The target was a VOC domain-containing protein from Bacillales.

Target sequence: MISKIGQIMVYVNDQDQAVKFWTEMVGFQVIAEENNGEMRWIEIAPTKEAETSIILHDKELVAKMSPGLHLGTPSLMFFTENFEALHSHLTSHNITVGEVVTMPSGRVFNFADYEENYFAVMEK

Starting nanobody, numbered sequentially along the chain: QVQLVESGGGLVQAGGSLRLSCAASGFTVSGRSMYWYRQAPGKEREWVAAIYSVDDRTEYADSVKGRFTISRDNAKNTVYLQMNSLKPEDTAVYYCYVLLSPQYWGQGTQVTVSA

Modelled complex:
Amino acid sequence: MISKIGQIMVYVNDQDQAVKFWTEMVGFQVIAEENNGEMRWIEIAPTKEAETSIILHDKELVAKMSPGLHLGTPSLMFFTENFEALHSHLTSHNITVGEVVTMPSGRVFNFADYEENYFAVMEK
Amino acid sequence: QVQLVESGGGLVQAGGSLRLSCAASGFTVSGRSMYWYRQAPGKEREWVAAIYSVDDRTEYADSVKGRFTISRDNAKNTVYLQMNSLKPEDTAVYYCYVLLSPQYWGQGTQVTVSA
Repeated sequence: MISKIGQIMVYVNDQDQAVKFWTEMVGFQVIAEENNGEMRWIEIAPTKEAETSIILHDKELVAKMSPGLHLGTPSLMFFTENFEALHSHLTSHNITVGEVVTMPSGRVFNFADYEENYFAVMEK
Repeated sequence: QVQLVESGGGLVQAGGSLRLSCAASGFTVSGRSMYWYRQAPGKEREWVAAIYSVDDRTEYADSVKGRFTISRDNAKNTVYLQMNSLKPEDTAVYYCYVLLSPQYWGQGTQVTVSA
């Protein structure tokens, strides 16, 4: 049986800018980076101990190598213990940030990366 | 384009009832978590009711539990808020909300409950 979700693929137009966004704006770390001469993929996660990581792939190259693969951004809900600090950091750097909304499960907002891909974050 | 349009607000005496509608376009309400919020003058917007994508489970703020009921009609792509036993404290602009990419609010519908 499956024991965990290991990796989630996020396809981006500019991997270097995506790394900058996730590390500098969101606070993720680069866990590993691989390049086989044709493809480059970059593993990022909140910490080195995270059970699940995101793999940043080049969208155009993957589209060529795997025609018909759906390359849309998955709907991801991140959790944070630093809700106000993250919101303030993103806002102060002119990142697109949605309204803070209080839900029964906690406060939430969404934000966009440099490529207009949206993600949600909930206070825990 | 995603759009949410609320209707059904109005003036009602305390103890009365109203049914609000939230007509959605640009996405289907089926299988989506949908929410009602309200905002009284000079106050922050507050959550009122939710209907969740999984199993259509509903949840309510303590202040409205037992008096308000959220539901949806997938054929009409519409979410409802049935408000019974209304109190002056329920006076507010009521908003429909969905968290997509990005998030969307309706324009709001005014509910006024007189003593």

All structures and binding effects described here were computed, not measured.

## Variant 1: Y97→F/L99→R

In the binder's CDR3, Y97 lay against target V101 and M103, and L99 also touched M103. The model indicated that Y97→F/L99→R weakened the interface, so the starting design remained the incumbent. No reliable binding pose emerged. A charged arginine may have suited this nonpolar patch poorly, but its effect could not be separated from the loss of the tyrosine hydroxyl.

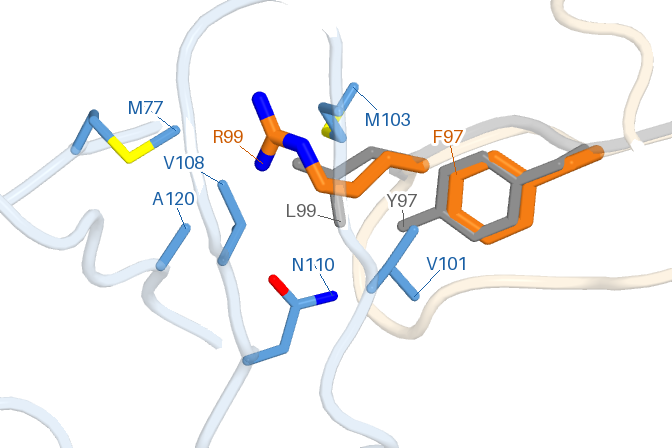
Y97→F/L99→R near target V101, M103, V108 and N110, with old side chains in gray, new ones in orange and target residues in blue. The close-ups each come from a single predicted structure, whose polar contacts are dashed; the text goes by what most predictions agree on, which may be fewer bonds.

## Variant 2: L100→P

CDR3 residue L100 hydrogen-bonded to target N110 through its backbone. With L100→P in place, the binder was predicted to underperform the incumbent. Its placement became uncertain. Proline lacks an amide hydrogen and restricts the backbone, and either property could have disturbed the loop's approach to N110.

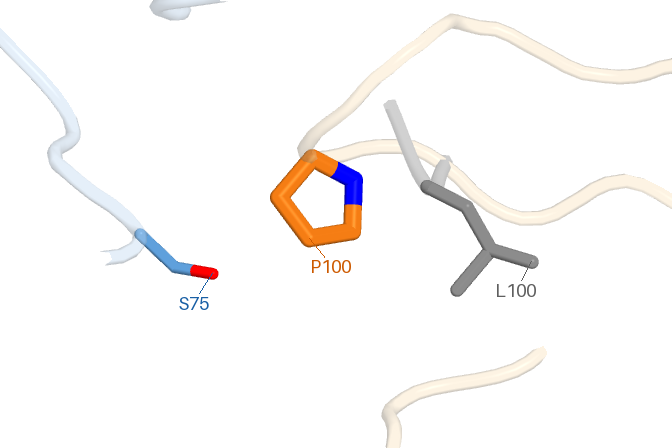
L100→P with target S75.

## Variant 3: R32→N/L100→M

R32, in CDR1, had no persistent target contact, while L100 supplied the backbone bond to target N110. If tested, R32→N/L100→M was expected to come out level with the incumbent, and it was not adopted. Binder N32 also found no steady partner, and M100 kept the bond. Together with the proline result, this suggested that position 100 mattered mainly for its backbone.

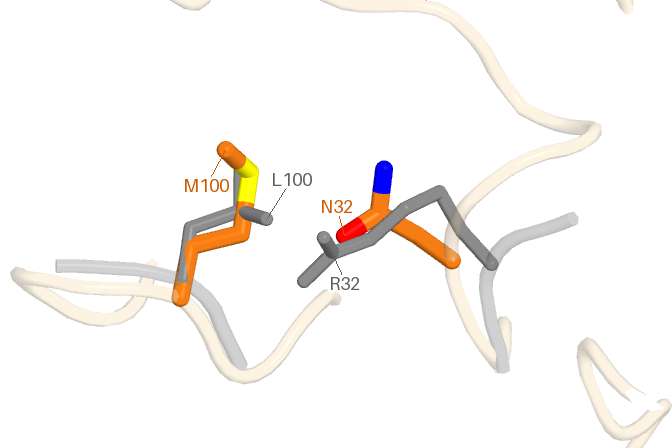
R32→N/L100→M, with no target residue close enough to draw.

## Variant 4: Y97→W

This mutation changed only the CDR3 tyrosine resting on target V101 and M103. The model indicated that Y97→W strengthened the interface, and the variant became the incumbent. W97 met the same residues, although binder L99 lost its contact with M103. The broader indole ring probably covered these hydrophobic side chains more fully.

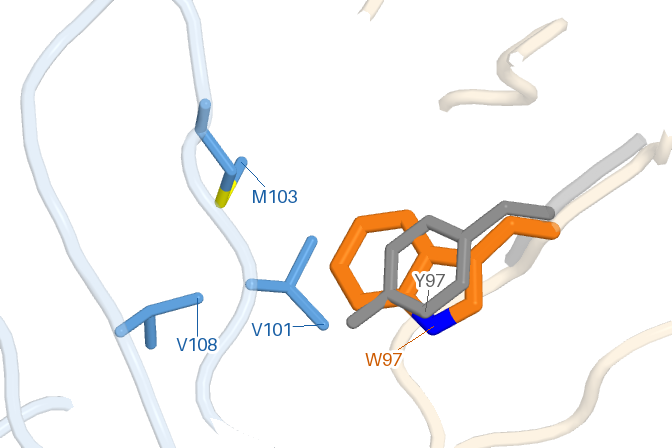
Y97→W with target V101, M103 and V108.

## Variant 5: Q103→L

In the incumbent, CDR3 residue Q103 hydrogen-bonded to target N110 and to the backbone of target E99. With Q103→L in place, predicted binding fell far below the incumbent's. The model no longer settled on a pose. Leucine is about the size of glutamine, but its side chain cannot form hydrogen bonds, so it probably left polar target groups without a partner.

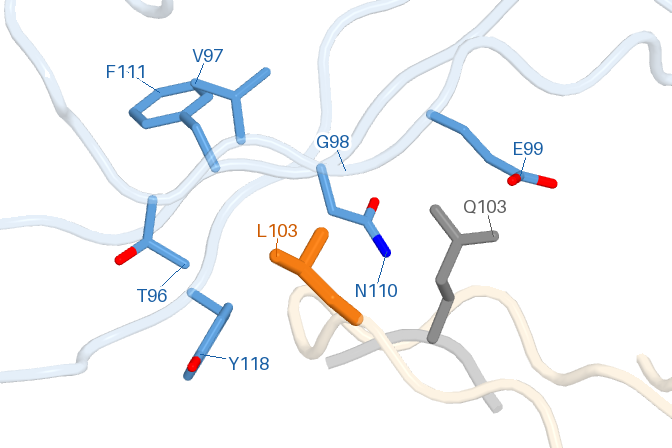
Q103→L with target G98, E99, N110 and their neighbors.

## Variant 6: E59→D

E59, in CDR2, only grazed target P104. The expectation for E59→D was a tie with the incumbent, which stayed in place. The shorter aspartate kept both the negative charge and the glancing contact, suggesting that side-chain length mattered little at this edge of the interface.

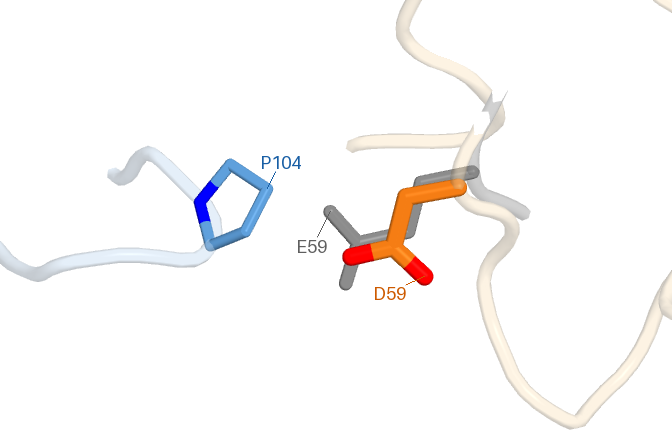
E59→D with target P104.

## Variant 7: Y35→Q/L99→I

Y35, in CDR1, leaned on target M103, while CDR3 residue L99 brushed target M77, V108, N110 and A120. According to the model, Y35→Q/L99→I greatly weakened the interface. No dependable pose was found. Glutamine removed an aromatic face from beside the methionine, and isoleucine added a branch close to the loop's backbone. Either or both could have been responsible.

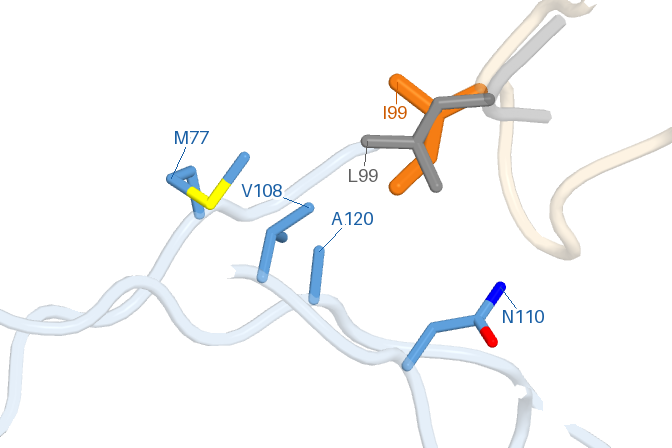
The L99→I mutation with target M77, V108, N110 and A120.

## Variant 8: W97→Y/P102→K

Within CDR3, W97 covered target V101 and M103, and P102 rested against target Y118. With W97→Y/P102→K in place, the binder appeared in the model to match the incumbent, so W97 and P102 were retained. Y97 and K102 kept the same partners. Binder L99 regained target M103, while binder S101 left Y118 and formed a backbone hydrogen bond to target N110. Since tyrosine had earlier trailed tryptophan at 97, the lysine may have compensated, though it was never tried alone.

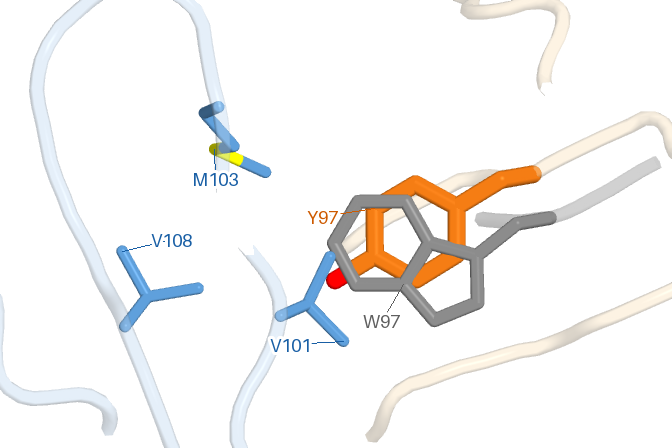
The W97→Y mutation with target V101, M103 and V108.

## Variant 9: S101→I

The small CDR3 residue S101 sat against target Y118. In a test, S101→I was expected to finish far behind the incumbent. The variant could not be placed on the target with confidence. A bulky, β-branched side chain may have crowded the target's strands or distorted the loop.

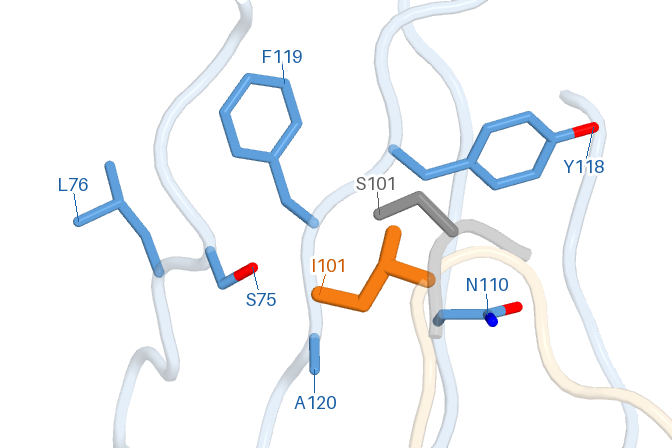
S101→I with target N110, Y118, F119 and A120.

## Variant 10: L99→F/S101→P

In CDR3, L99 made only light contact with target M77, V108, N110 and A120, and S101 touched target Y118. The model indicated that L99→F/S101→P strengthened the interface, and both mutations joined W97 in the new incumbent.

F99 settled against target V108, F109, N110 and A120, while P101 skimmed target N110, Y118, F119 and A120. Binder Q103 gained a backbone hydrogen bond to N110. The phenyl ring plausibly filled space that leucine had left open, and proline may have stiffened the loop, but neither mutation was isolated.

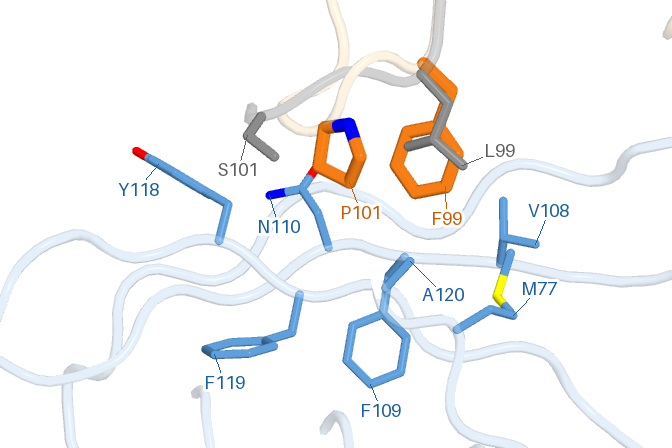
L99→F/S101→P with target V108, F109, N110, Y118 and A120.

## Variant 11: P101→L

CDR3 residue P101 lay lightly on target N110, Y118, F119 and A120. With P101→L in place, the binder was predicted to bind less well than the incumbent. Leucine pressed more closely on those residues, but binder F99 lost target V108, F109 and N110. As with isoleucine, position 101 seemed short of room, and extra contact there apparently came at a neighbor's expense.

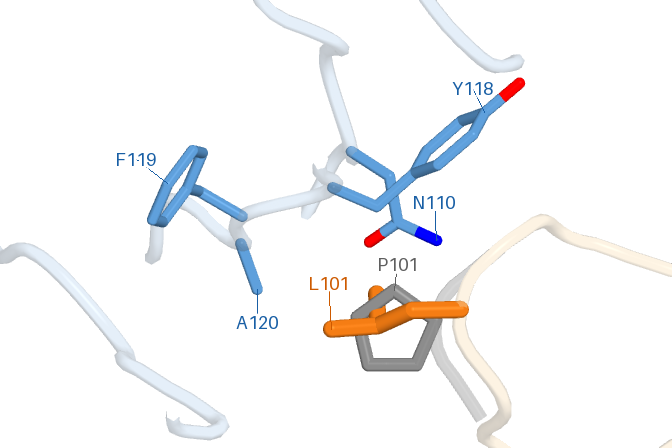
P101→L with target N110, Y118, F119 and A120.

## Variant 12: Y35→I/W97→Y

Y35 in CDR1 and W97 in CDR3 shared target M103, with W97 also reaching target V101. If tested, Y35→I/W97→Y was expected to come out far behind the incumbent. It yielded no trustworthy pose. Tyrosine at 97 had supported a defined interface in earlier designs, which cast suspicion on the loss of Y35, although shrinking both residues around M103 may have compounded the effect.

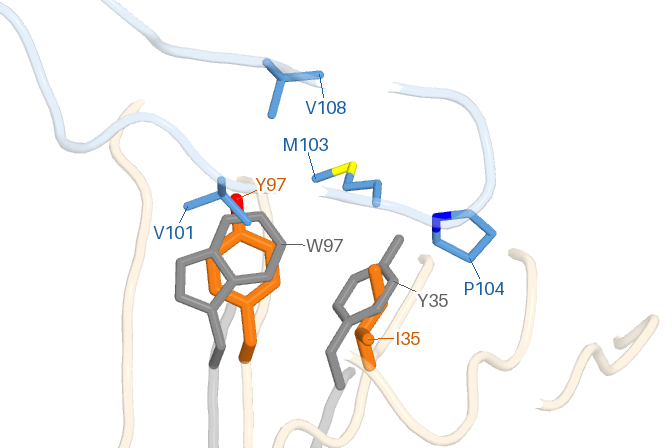
Y35→I/W97→Y with target V101, M103, P104 and V108.

## Variant 13: P102→Y

P102, in CDR3, contacted target Y118. The model indicated that P102→Y sharply weakened the interface. Y102 touched target N110 as well as Y118. Binder P101 gained contact with target S75 and a backbone hydrogen bond to N110, while binder F99 lost target F109. These shifts hinted at a repositioned loop, but did not explain so large a drop.

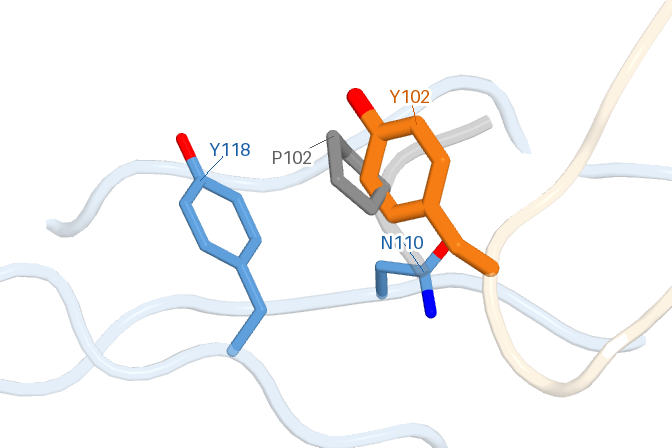
P102→Y with target N110 and Y118.

## Variant 14: P102→W

The same CDR3 proline beside target Y118 was next replaced by tryptophan. With P102→W in place, the binder was predicted to outbind the incumbent, and the mutation was carried forward.

W102 spanned target T96, V97 and G98 in a loop and N110, F111 and Y118 on the strands. Binder F99 and P101 gained backbone hydrogen bonds to N110. Binder Q103 lost its own backbone bond to that residue but gained contact with G98. The fused rings apparently bridged a gap between loop and strands that proline, lysine and tyrosine had not.

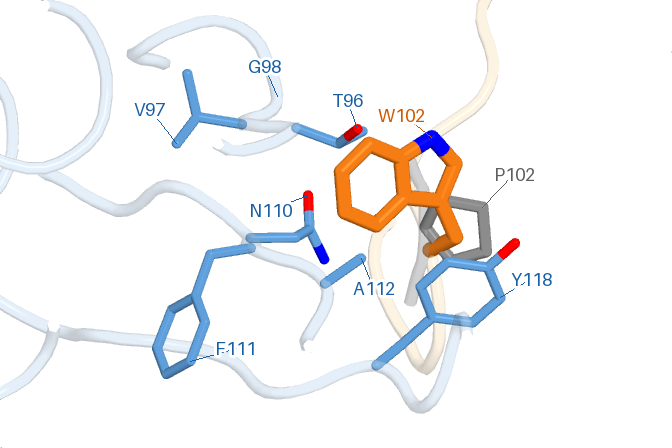
P102→W with target T96, V97, G98, N110, F111 and Y118.

## Variant 15: Y52→F

Y52, in CDR2, made marginal contact with target P104. Y52→F was expected to test about even with the incumbent and was not kept. F52 had no consistent target contact, so the hydroxyl and the slight touch on P104 probably contributed little.

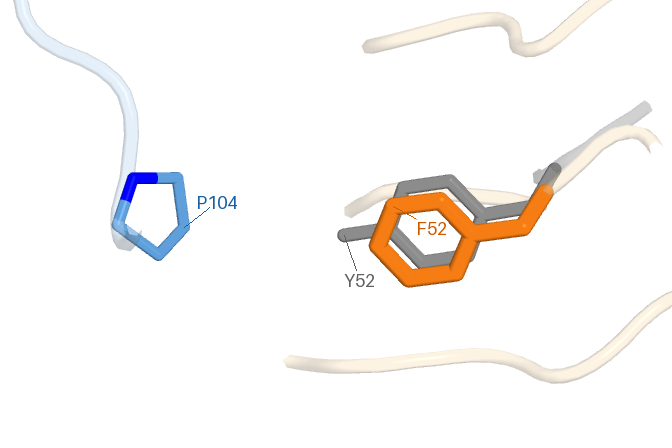
Y52→F with target P104.

## Variant 16: Q103→L

CDR3 residue Q103 now nestled against target G98, E99 and N110, hydrogen-bonding to the E99 backbone and to N110. The model indicated that Q103→L severely weakened this interface. Once again the pose was unresolved. The added aromatic contacts nearby evidently could not make up for losing the glutamine's polar side chain.

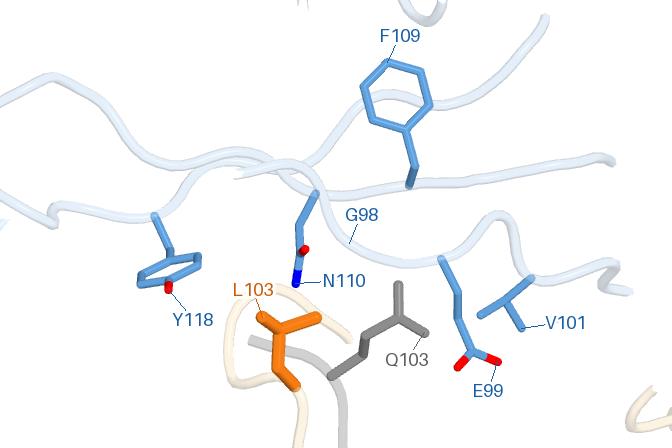
Q103→L with target G98, E99, N110 and Y118.

## Variant 17: F99→Y

F99, in CDR3, lay against target V108, F109, N110 and A120, with a backbone hydrogen bond to N110. With F99→Y in place, the binder was predicted to fall well short of the incumbent. No convincing pose remained. The only addition was a hydroxyl, which suggested a snug, largely nonpolar site with neither room nor a partner for it.

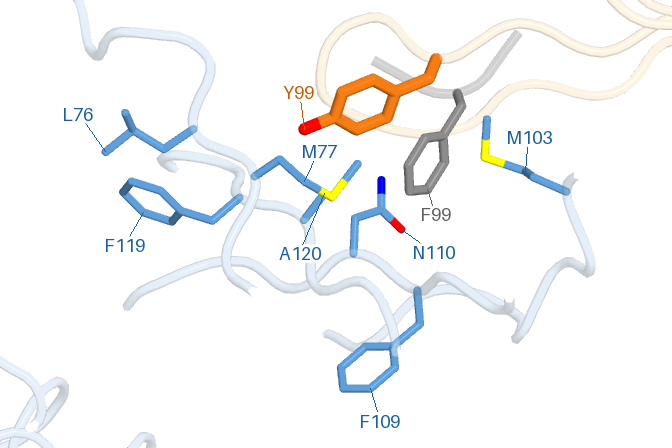
F99→Y with target M77, M103, F109, N110 and A120.

## Variant 18: W102→F

CDR3 residue W102 reached from target T96, V97 and G98 across to N110, F111 and Y118. If tested, W102→F was expected to land far behind the incumbent. F102 retained only Y118. Binder F99 lost its backbone bond to target N110, and binder Q103 no longer lay snugly against G98 and N110. A single ring seemed too small to bridge the site and hold its neighbors in position.

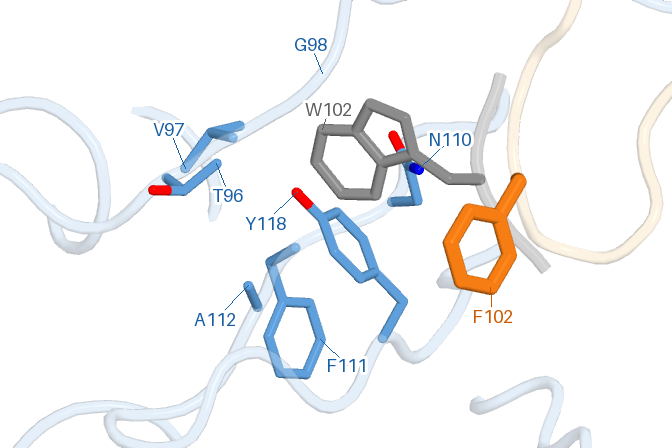
W102→F with target T96, V97, G98, N110, F111 and Y118.

## Variant 19: W102→H

Histidine was also tried in place of the CDR3 tryptophan linking the target's T96–G98 loop to N110, F111 and Y118. The model indicated that W102→H weakened the interface, and the incumbent stood.

H102 kept only Y118. Binder F99 lost its backbone bond to target N110, and binder Q103 loosened from target G98 and E99. New contacts, from F99 to target M77 and from binder P101 to target S75 and F119, may have kept the loss smaller than with phenylalanine. A ring nitrogen apparently could not substitute for the indole's reach.

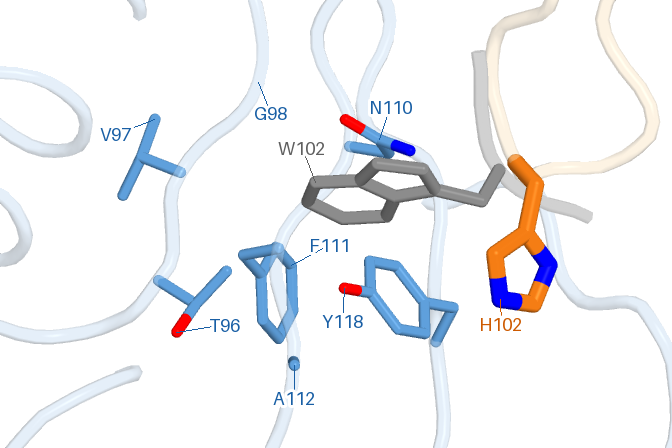
W102→H with target T96, V97, G98, N110, F111 and Y118.

## The resulting design

The best design overall was variant 14, carrying Y97→W/L99→F/S101→P/P102→W, all in CDR3. It was predicted to bind far better than the starting nanobody, with a confidently modeled interface.

Final sequence: QVQLVESGGGLVQAGGSLRLSCAASGFTVSGRSMYWYRQAPGKEREWVAAIYSVDDRTEYADSVKGRFTISRDNAKNTVYLQMNSLKPEDTAVYYCWVFLPWQYWGQGTQVTVSA

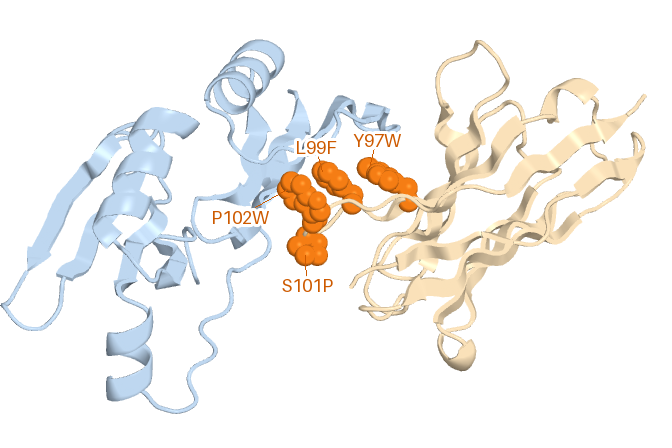
The final complex, with the target in pale blue, the binder in pale orange and the side chains that differ from the start as orange spheres.

## What the target favored

The predictions favored aromatic side chains fitted closely to the target's strands: tryptophan at binder position 97 over target V101 and M103, phenylalanine at 99 against target V108, F109, N110 and A120, and tryptophan at 102 joining the target's T96–G98 loop to F111 and Y118. Tyrosine at 35 also appeared to support M103, although it was only changed alongside other positions. Binder position 101 suited a compact residue, with proline favored in combination with F99.

Polar contacts centered on target N110 and E99. The backbones of binder F99 and P101 bonded to N110, and binder Q103 engaged both residues. In the framework, which was never varied, R45 formed a salt bridge with E99 and W105 hydrogen-bonded to it. Framework Y37 bonded to the backbone of target T102 and joined W105 against target V101, while W47 covered target P104.

The changes tried at binder positions 32, 52 and 59 made little predicted difference. The predictions argued against leucine at 103, tyrosine at 99, proline at 100, bulky aliphatic residues at 101 and single-ring aromatics at 102. They favored contacts that left neighboring interactions in place, since additional contacts alone did not guarantee a gain.